Interviewer: How does a small helical protein grip a patch made largely of serines, tyrosines and lysines, where a short loop runs between helices? That is the problem posed by the general stress protein CsbD from Bacteriovorax sp.

The target sequence is MSTEQHHVSWESVKNKIMHKWKKFEDSDIESMKEDLGMLSEKLQSLYSYPKSKADQEMKEFRTTLEEKPKHH

The starting 87-residue minibinder is SWRRRRELRLAEEIIRLLERLARLSPKNRQIAKDIVENVERVKGQPEKIPEAAQNAIDELREMMKSDRENAKLYEEIIRVIKKLKAV

The two are predicted to dock like this:
């Protein structure tokens, strides 16, 4: 996942996903590296969310990735 | 088993009520249909029913905030989902 606005490393994204959603296995995470859209599908299957809730969760998560990194 | 038959009957009642909600609330029609699909999915996976039930309750409460004229129907659906969760 990379954009022209700012640099967001996969390691940072992966850590945020793993912190927020504990049910994902490594194979789930790797599939999201290729297509973050897979997050919604995994939330539906592993968390039993209705599609609209899973899509909302993914949209909100993507928004957090577009925010400027906090100064460490 | 008696428990399994009760689960299936309650799930079917929830679907029927959600389909009514979809007809009465164009604003929330797609969300209601998505909940129906989720209930259909977990009917075959009883271990996921408590999690799916709670997720449906949460979503219905959000939907009701912007659709107060159907409040009684939302509350009825939530009441039946709570029965399903308690099985």
């Amino acid at each position: 996942m990379s954009t022209e606005q700012h640099h967001v490393s996969w390691e940072s994204v992966k850590n945020k996903i793993m912190h927020k959603w504990k049910k994902f296995e490594d194979s789930d995470i790797e599939s999201m590296k290729e297509d973050l859209g897979m997050l919604s599908e995994k939330l539906q299957s592993l968390y039993s969310y209705p599609k609209s809730k899973a899509d909302q969760e993914m949209k909100e998560f993507r928004t957090t990735l577009e925010e400027k990194p906090k100064h460490h | 088993s008696w428990r399994r038959r009760r689960e299936l009957r309650l799930a079917e009642e929830i679907i029927r009520l959600l389909e009514r909600l979809a007809r009465l609330s164009p604003k929330n029609r797609q969300i209601a249909k998505d909940i129906v699909e989720n209930v259909e999915r977990v009917k075959g996976q009883p271990e996921k029913i408590p999690e799916a039930a709670q997720n449906a309750i949460d979503e219905l409460r959000e939907m009701m905030k912007s659709d107060r004229e159907n409040a009684k129907l939302y509350e009825e659906i939530i009441r039946v989902i709570k029965k399903l969760k308690a099985v």

Designer: The structures and binding effects here are all computational predictions, with no experimental measurements behind them. The binder sets its second and third helices against target residues Q44 to K53, with the target's K23 alongside. Every mutation is in the binder, and each mutant is compared with the baseline, the best design so far.

Interviewer: What's the predicted effect of N55D on binding?

Designer: Negative, and strongly so. N55, on helix 3, hydrogen-bonds to the backbone of target Y47 and S48 and rests against Y49. The mutant has no reliable pose. Aspartate is similar in size but lacks the amide's hydrogen-bond donor, which this backbone probably needs.

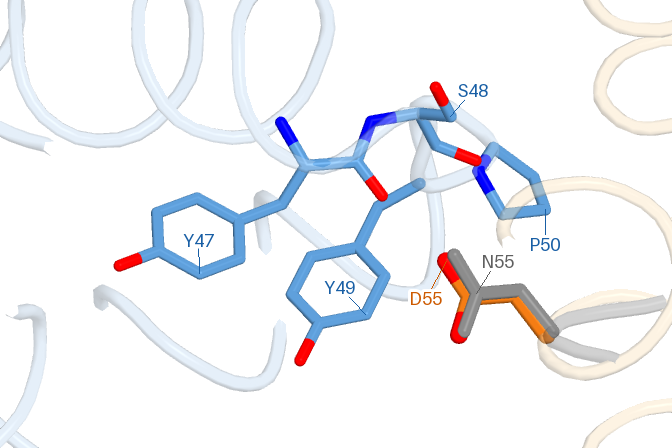
N55D overlaid on the baseline pose near target Y47 to P50, with the old side chain gray, the new one orange and target residues blue. The close-ups each come from a single predicted structure, whose polar contacts are dashed; only those that persist from model to model count as bonds in the text.

Interviewer: Give me a call on E51R with E59M: keep, cut or indifferent?

Designer: Indifferent; predicted binding is flat, so the baseline stands. E51, on helix 3, forms a salt bridge with target K23 and a hydrogen bond to S48. Arginine loses both and brings like charges together, though it still lies against target Y47 and S48. Further along the helix, M59 adds target P50 to the existing K53 contact, which may compensate.

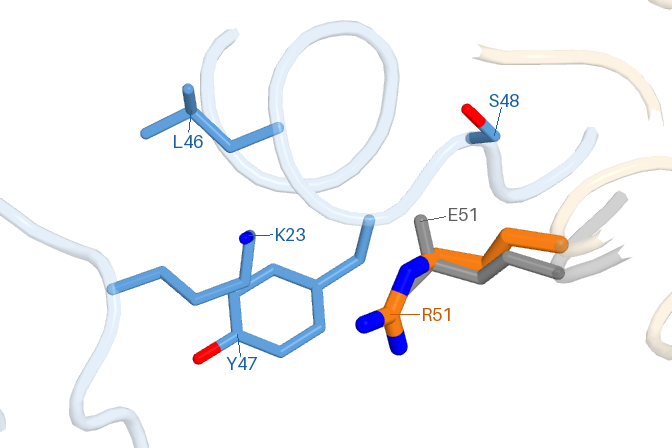
E51R beside target K23, Y47 and S48.

Interviewer: What happens to binding with I35G and E51D?

Designer: It likely falls sharply, and no dependable complex emerges. Glycine removes the helix 2 side chain that covers target P50 and may loosen the helix, while aspartate shortens the reach toward target K23. Either could be responsible.

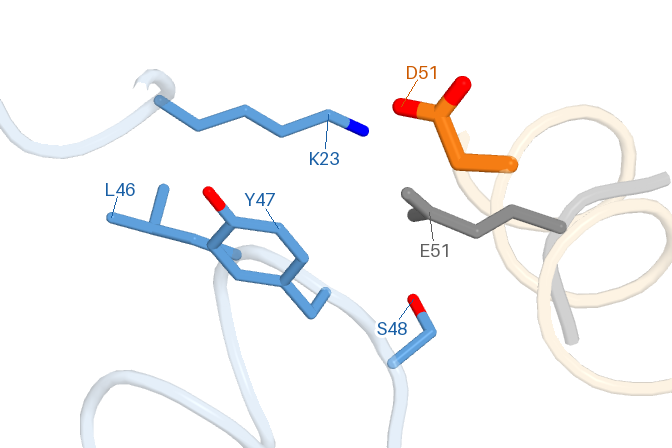
E51D beside target K23, Y47 and S48.

Interviewer: With I31K and I81V, would the binder hold on more firmly?

Designer: Yes, more firmly in the model, and this becomes the baseline. Position 31, on helix 2, only grazes target S52 before and after, and position 81, on helix 4, has no lasting target contact. The binder's R41 gains a hydrogen bond to target Q44, perhaps through a small shift, but neither mutation can claim the credit alone.

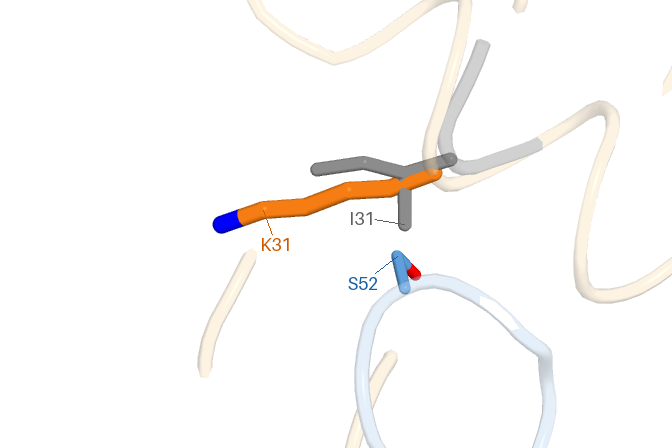
I31K near target S52.

Interviewer: What's the effect of E51K with N55T?

Designer: Heavily negative, by prediction, with no trustworthy pose. Lysine replaces the salt-bridge partner of target K23 with a like charge, and threonine removes the amide that bonds to the target backbone. Since the arginine mutant is tolerated, charge reversal alone may not explain it.

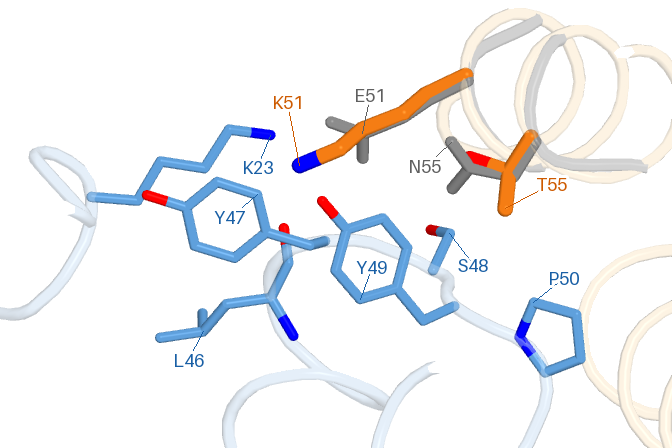
E51K and N55T overlaid on the baseline pose near target K23 and Y47 to Y49.

Interviewer: Your call on K31L with E51Y?

Designer: Cut; computed binding is far worse, and the binder finds no convincing placement. Tyrosine puts a bulky ring where glutamate pairs with target K23, and leucine removes the charge near target S52. Their effects can't be separated.

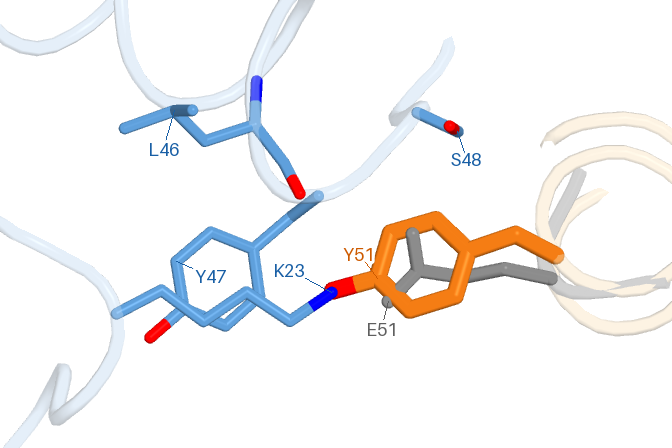
E51Y overlaid on the baseline pose near target K23, Y47 and S48.

Interviewer: Where does binding go with K48N and E51V?

Designer: It likely goes down. The binder's K48, on helix 3, hydrogen-bonds to the backbone of target S45, whereas asparagine merely brushes target S48. Valine gives up the salt bridge and hydrogen bond of E51 and scarcely meets target Y47 and S48. Both replacements seem too short.

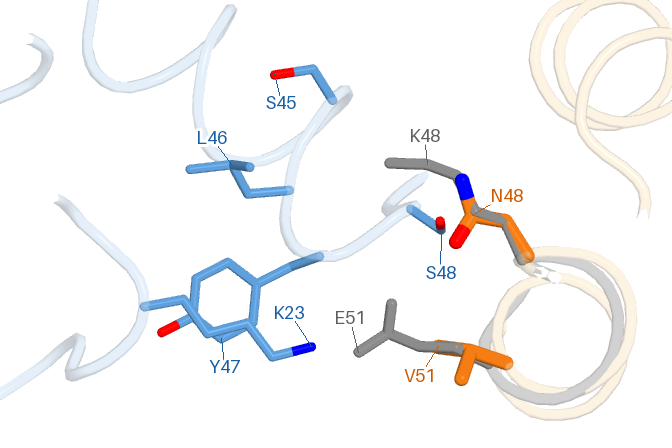
E51V and K48N near target K23 and S45 to S48.

Interviewer: Would K48R give a firmer hold?

Designer: No, a weaker one is predicted. Arginine keeps the bond to the target's S45 backbone, adds bonds to its L46 backbone and S48, and leans on L46. The contacts don't explain the decline, so more of them is no guarantee of improvement.

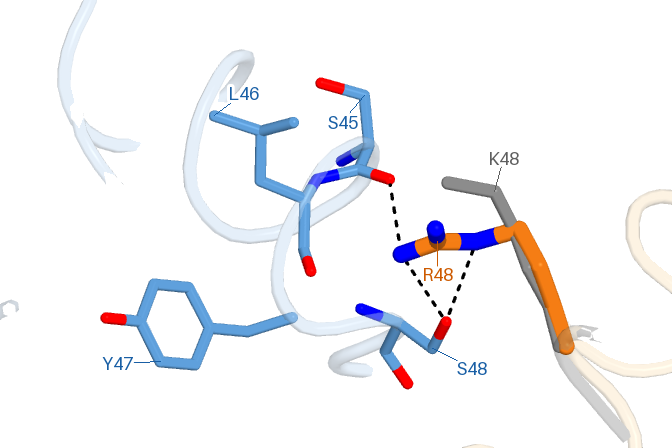
K48R beside target S45, L46 and S48.

Interviewer: What's the effect of K31A?

Designer: Strongly negative in the prediction. Alanine, like lysine, only skims target S52, and the binder's E59 even gains a hydrogen bond to that serine. Lysine's length or charge may matter in a way these contacts don't reveal.

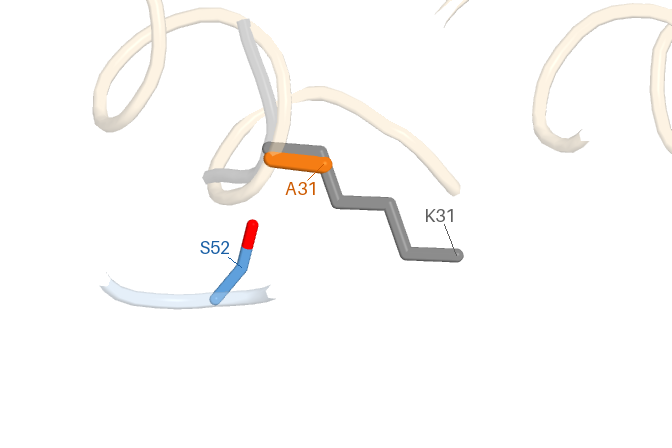
K31A near target S52.

Interviewer: Keep, cut or indifferent on I35L with G44P?

Designer: Keep; predicted binding improves, and both enter the baseline. Leucine covers target P50 as isoleucine does. The binder's position 44 lies in a loop and makes no steady target contact with either residue, while its R41 now also nestles against target Q44. Leucine may fit better, or proline may stiffen the loop.

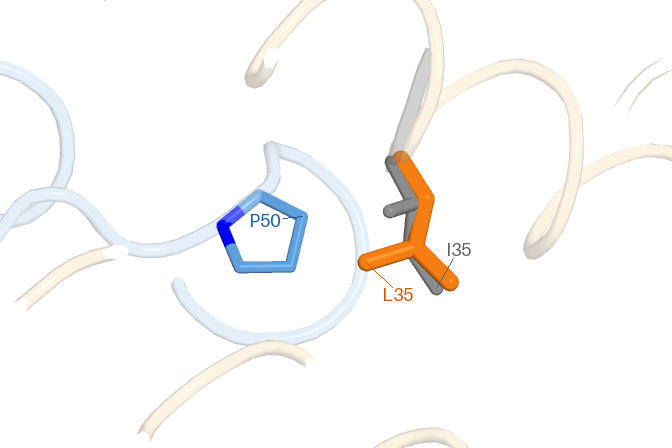
I35L against target P50.

Interviewer: What happens with A52Y and E59L?

Designer: Binding likely drops a long way, with no credible pose. Both sit on helix 3, where A52 lightly touches target S48 and E59 now just brushes target S52 and K53. A tyrosine may not fit in alanine's space, though leucine also removes a charge near the target's lysine.

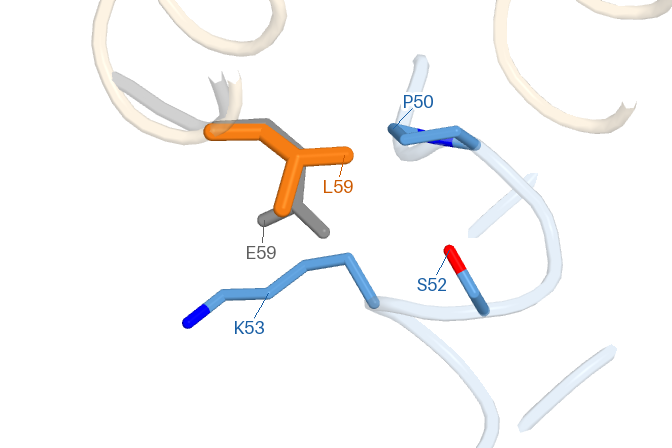
E59L overlaid on the baseline pose near target P50, S52 and K53.

Interviewer: Would E51L with N55H grip more firmly?

Designer: No, much less firmly, as modelled. Leucine retains only contact with target Y47, losing the K23 salt bridge and S48 hydrogen bond. Histidine lies against target S48 and Y49 and still bonds to the Y47 backbone, but not to that of S48. Packing apparently can't replace these polar links.

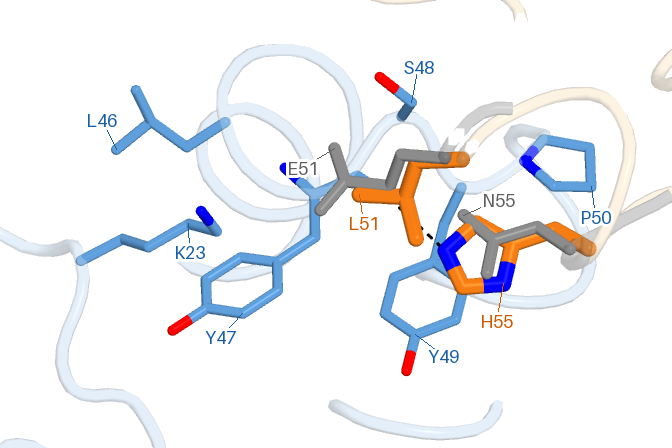
N55H and E51L near target K23 and Y47 to Y49.

Interviewer: And the effect of D34N?

Designer: Negative, by a wide predicted margin. D34, on helix 2, contacts target K51 and S52 and hydrogen-bonds to the S52 backbone. Asparagine keeps only the K51 contact, and a new bond from the binder's E59 to target S52 doesn't rescue it. A carboxylate probably suits the exposed backbone NH near the start of that target helix.

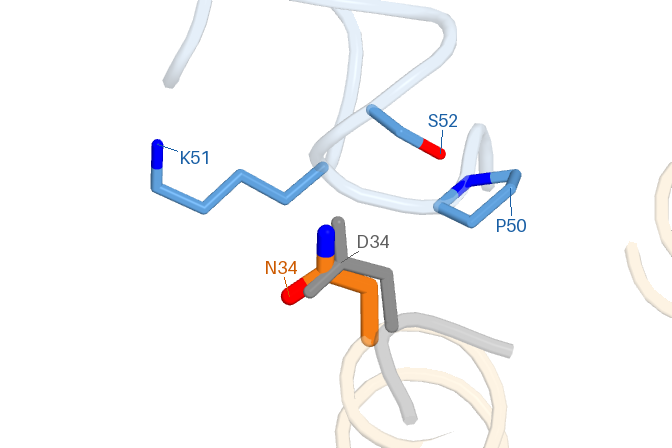
D34N beside target P50, K51 and S52.

Interviewer: What's your call on D34E with A52K?

Designer: Cut; expected binding is much worse, and no pose is reliable. Glutamate keeps the charge but may overshoot the target's S52 backbone. Lysine could also crowd target S48, so length at position 34 isn't tested alone.

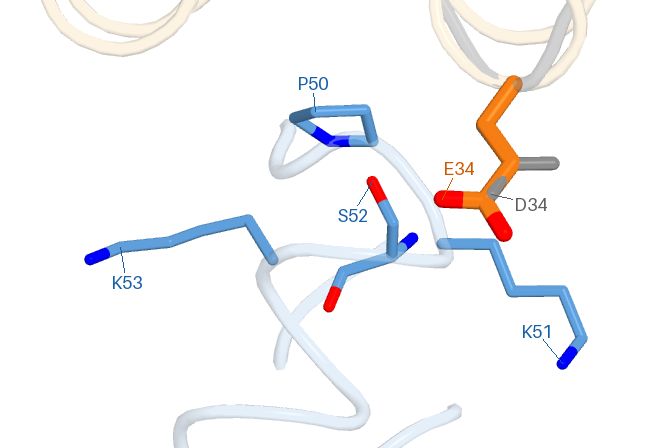
D34E overlaid on the baseline pose near target P50 to K53.

Interviewer: How does binding respond to V42N with A52L?

Designer: It likely goes down steeply. On helix 2, N42 turns valine's faint contact with target S48 into a hydrogen bond, while L52 still hardly touches that serine. But the binder's D34 loses its packing on target S52, and its R41 loses both packing and a backbone bond at target Q44. The pair may nudge the whole binder out of position.

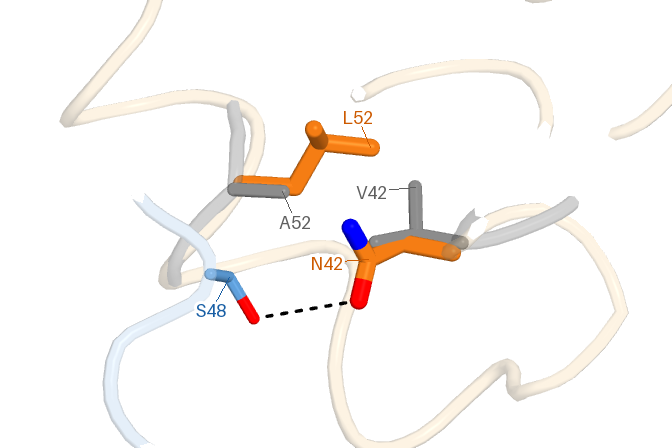
V42N and A52L near target S48.

Interviewer: Would D34Q hold the target more firmly?

Designer: No, far less firmly by prediction, and without a convincing pose. Glutamine is both longer than aspartate and neutral. Together with the other replacements here, that suggests the target's S52 backbone prefers a short, charged partner.

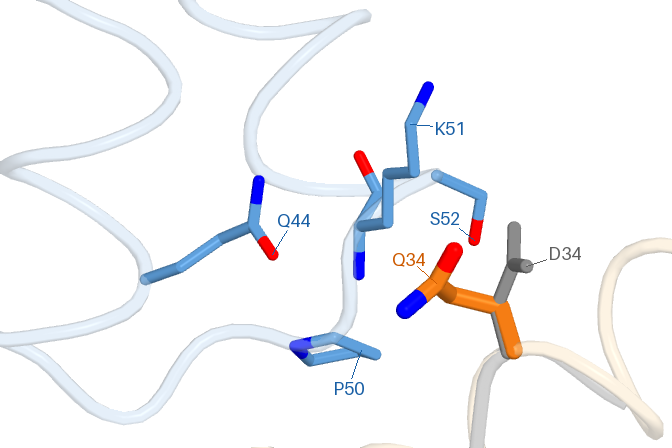
D34Q overlaid on the baseline pose near target P50, K51 and S52.

Interviewer: What's the effect of L35K?

Designer: Sharply negative in the model, which finds no dependable complex. Leucine offers target P50 a nonpolar surface. Lysine probably pays a penalty for bringing a charge against that ring.

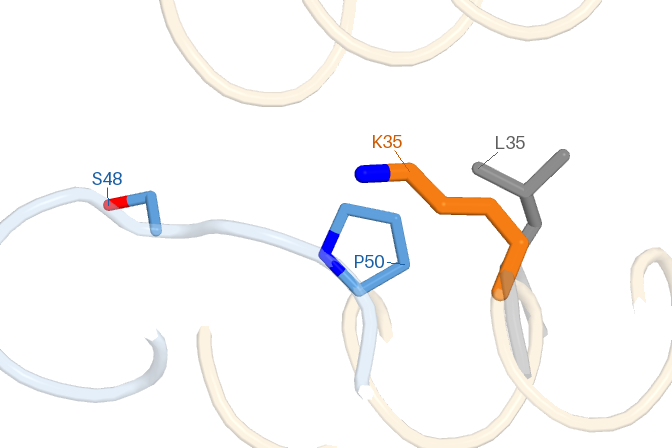
L35K overlaid on the baseline pose near target S48 and P50.

Interviewer: Keep, cut or indifferent on N38L?

Designer: Keep; computed binding improves, making this the baseline. N38, on helix 2, hydrogen-bonds to the backbone of target S48 and touches P50. Leucine gives up that bond but spreads across target S48, Y49 and P50. The broader nonpolar cover seems worth more than the bond.

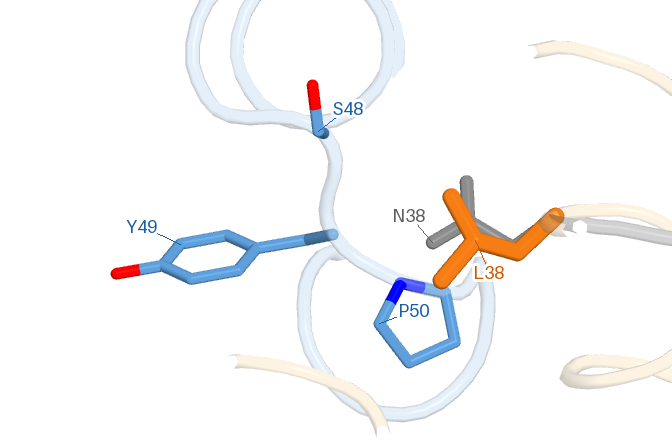
N38L against target S48, Y49 and P50.

Interviewer: Which design comes out best overall?

Designer: That one, which carries I31K, I35L, N38L, G44P and I81V. It has a confidently modelled interface and is predicted to bind far better than the start.

Its sequence is SWRRRRELRLAEEIIRLLERLARLSPKNRQKAKDLVELVERVKPQPEKIPEAAQNAIDELREMMKSDRENAKLYEEIIRVVKKLKAV

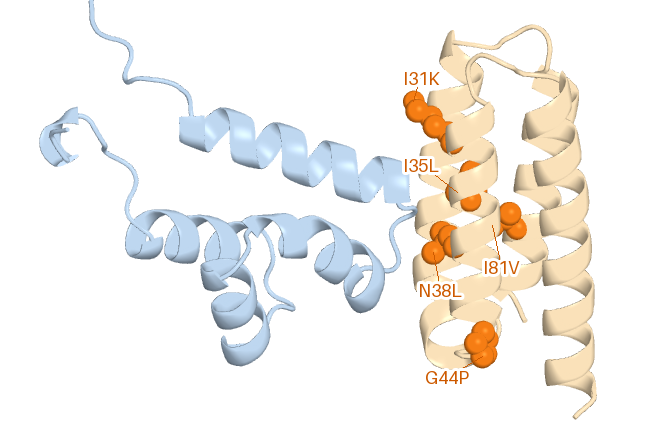
The final complex, with the target pale blue, the binder pale orange and side chains that differ from the start as orange spheres.

Interviewer: So what does this target want from a binder?

Designer: The predictions favor nonpolar cover over the target's loop, surrounded by closely fitted polar groups. Binder leucines at 35 and 38 cover target P50, with L38 extending to S48 and Y49. A short carboxylate at binder position 34 meets the target's S52 backbone, and an asparagine at 55 meets the backbone of Y47 and S48. The binder's K48 reaches target S45, its R41 engages target Q44 and Y49, and its E51 pairs with target K23, although arginine is tolerated there alongside M59.

They also favor keeping the binder's K31, for unclear reasons, and its small A52, though larger residues there appear only in double mutants. Avoid a charge at 35, arginine at 48, and even conservative swaps at 34 or 55.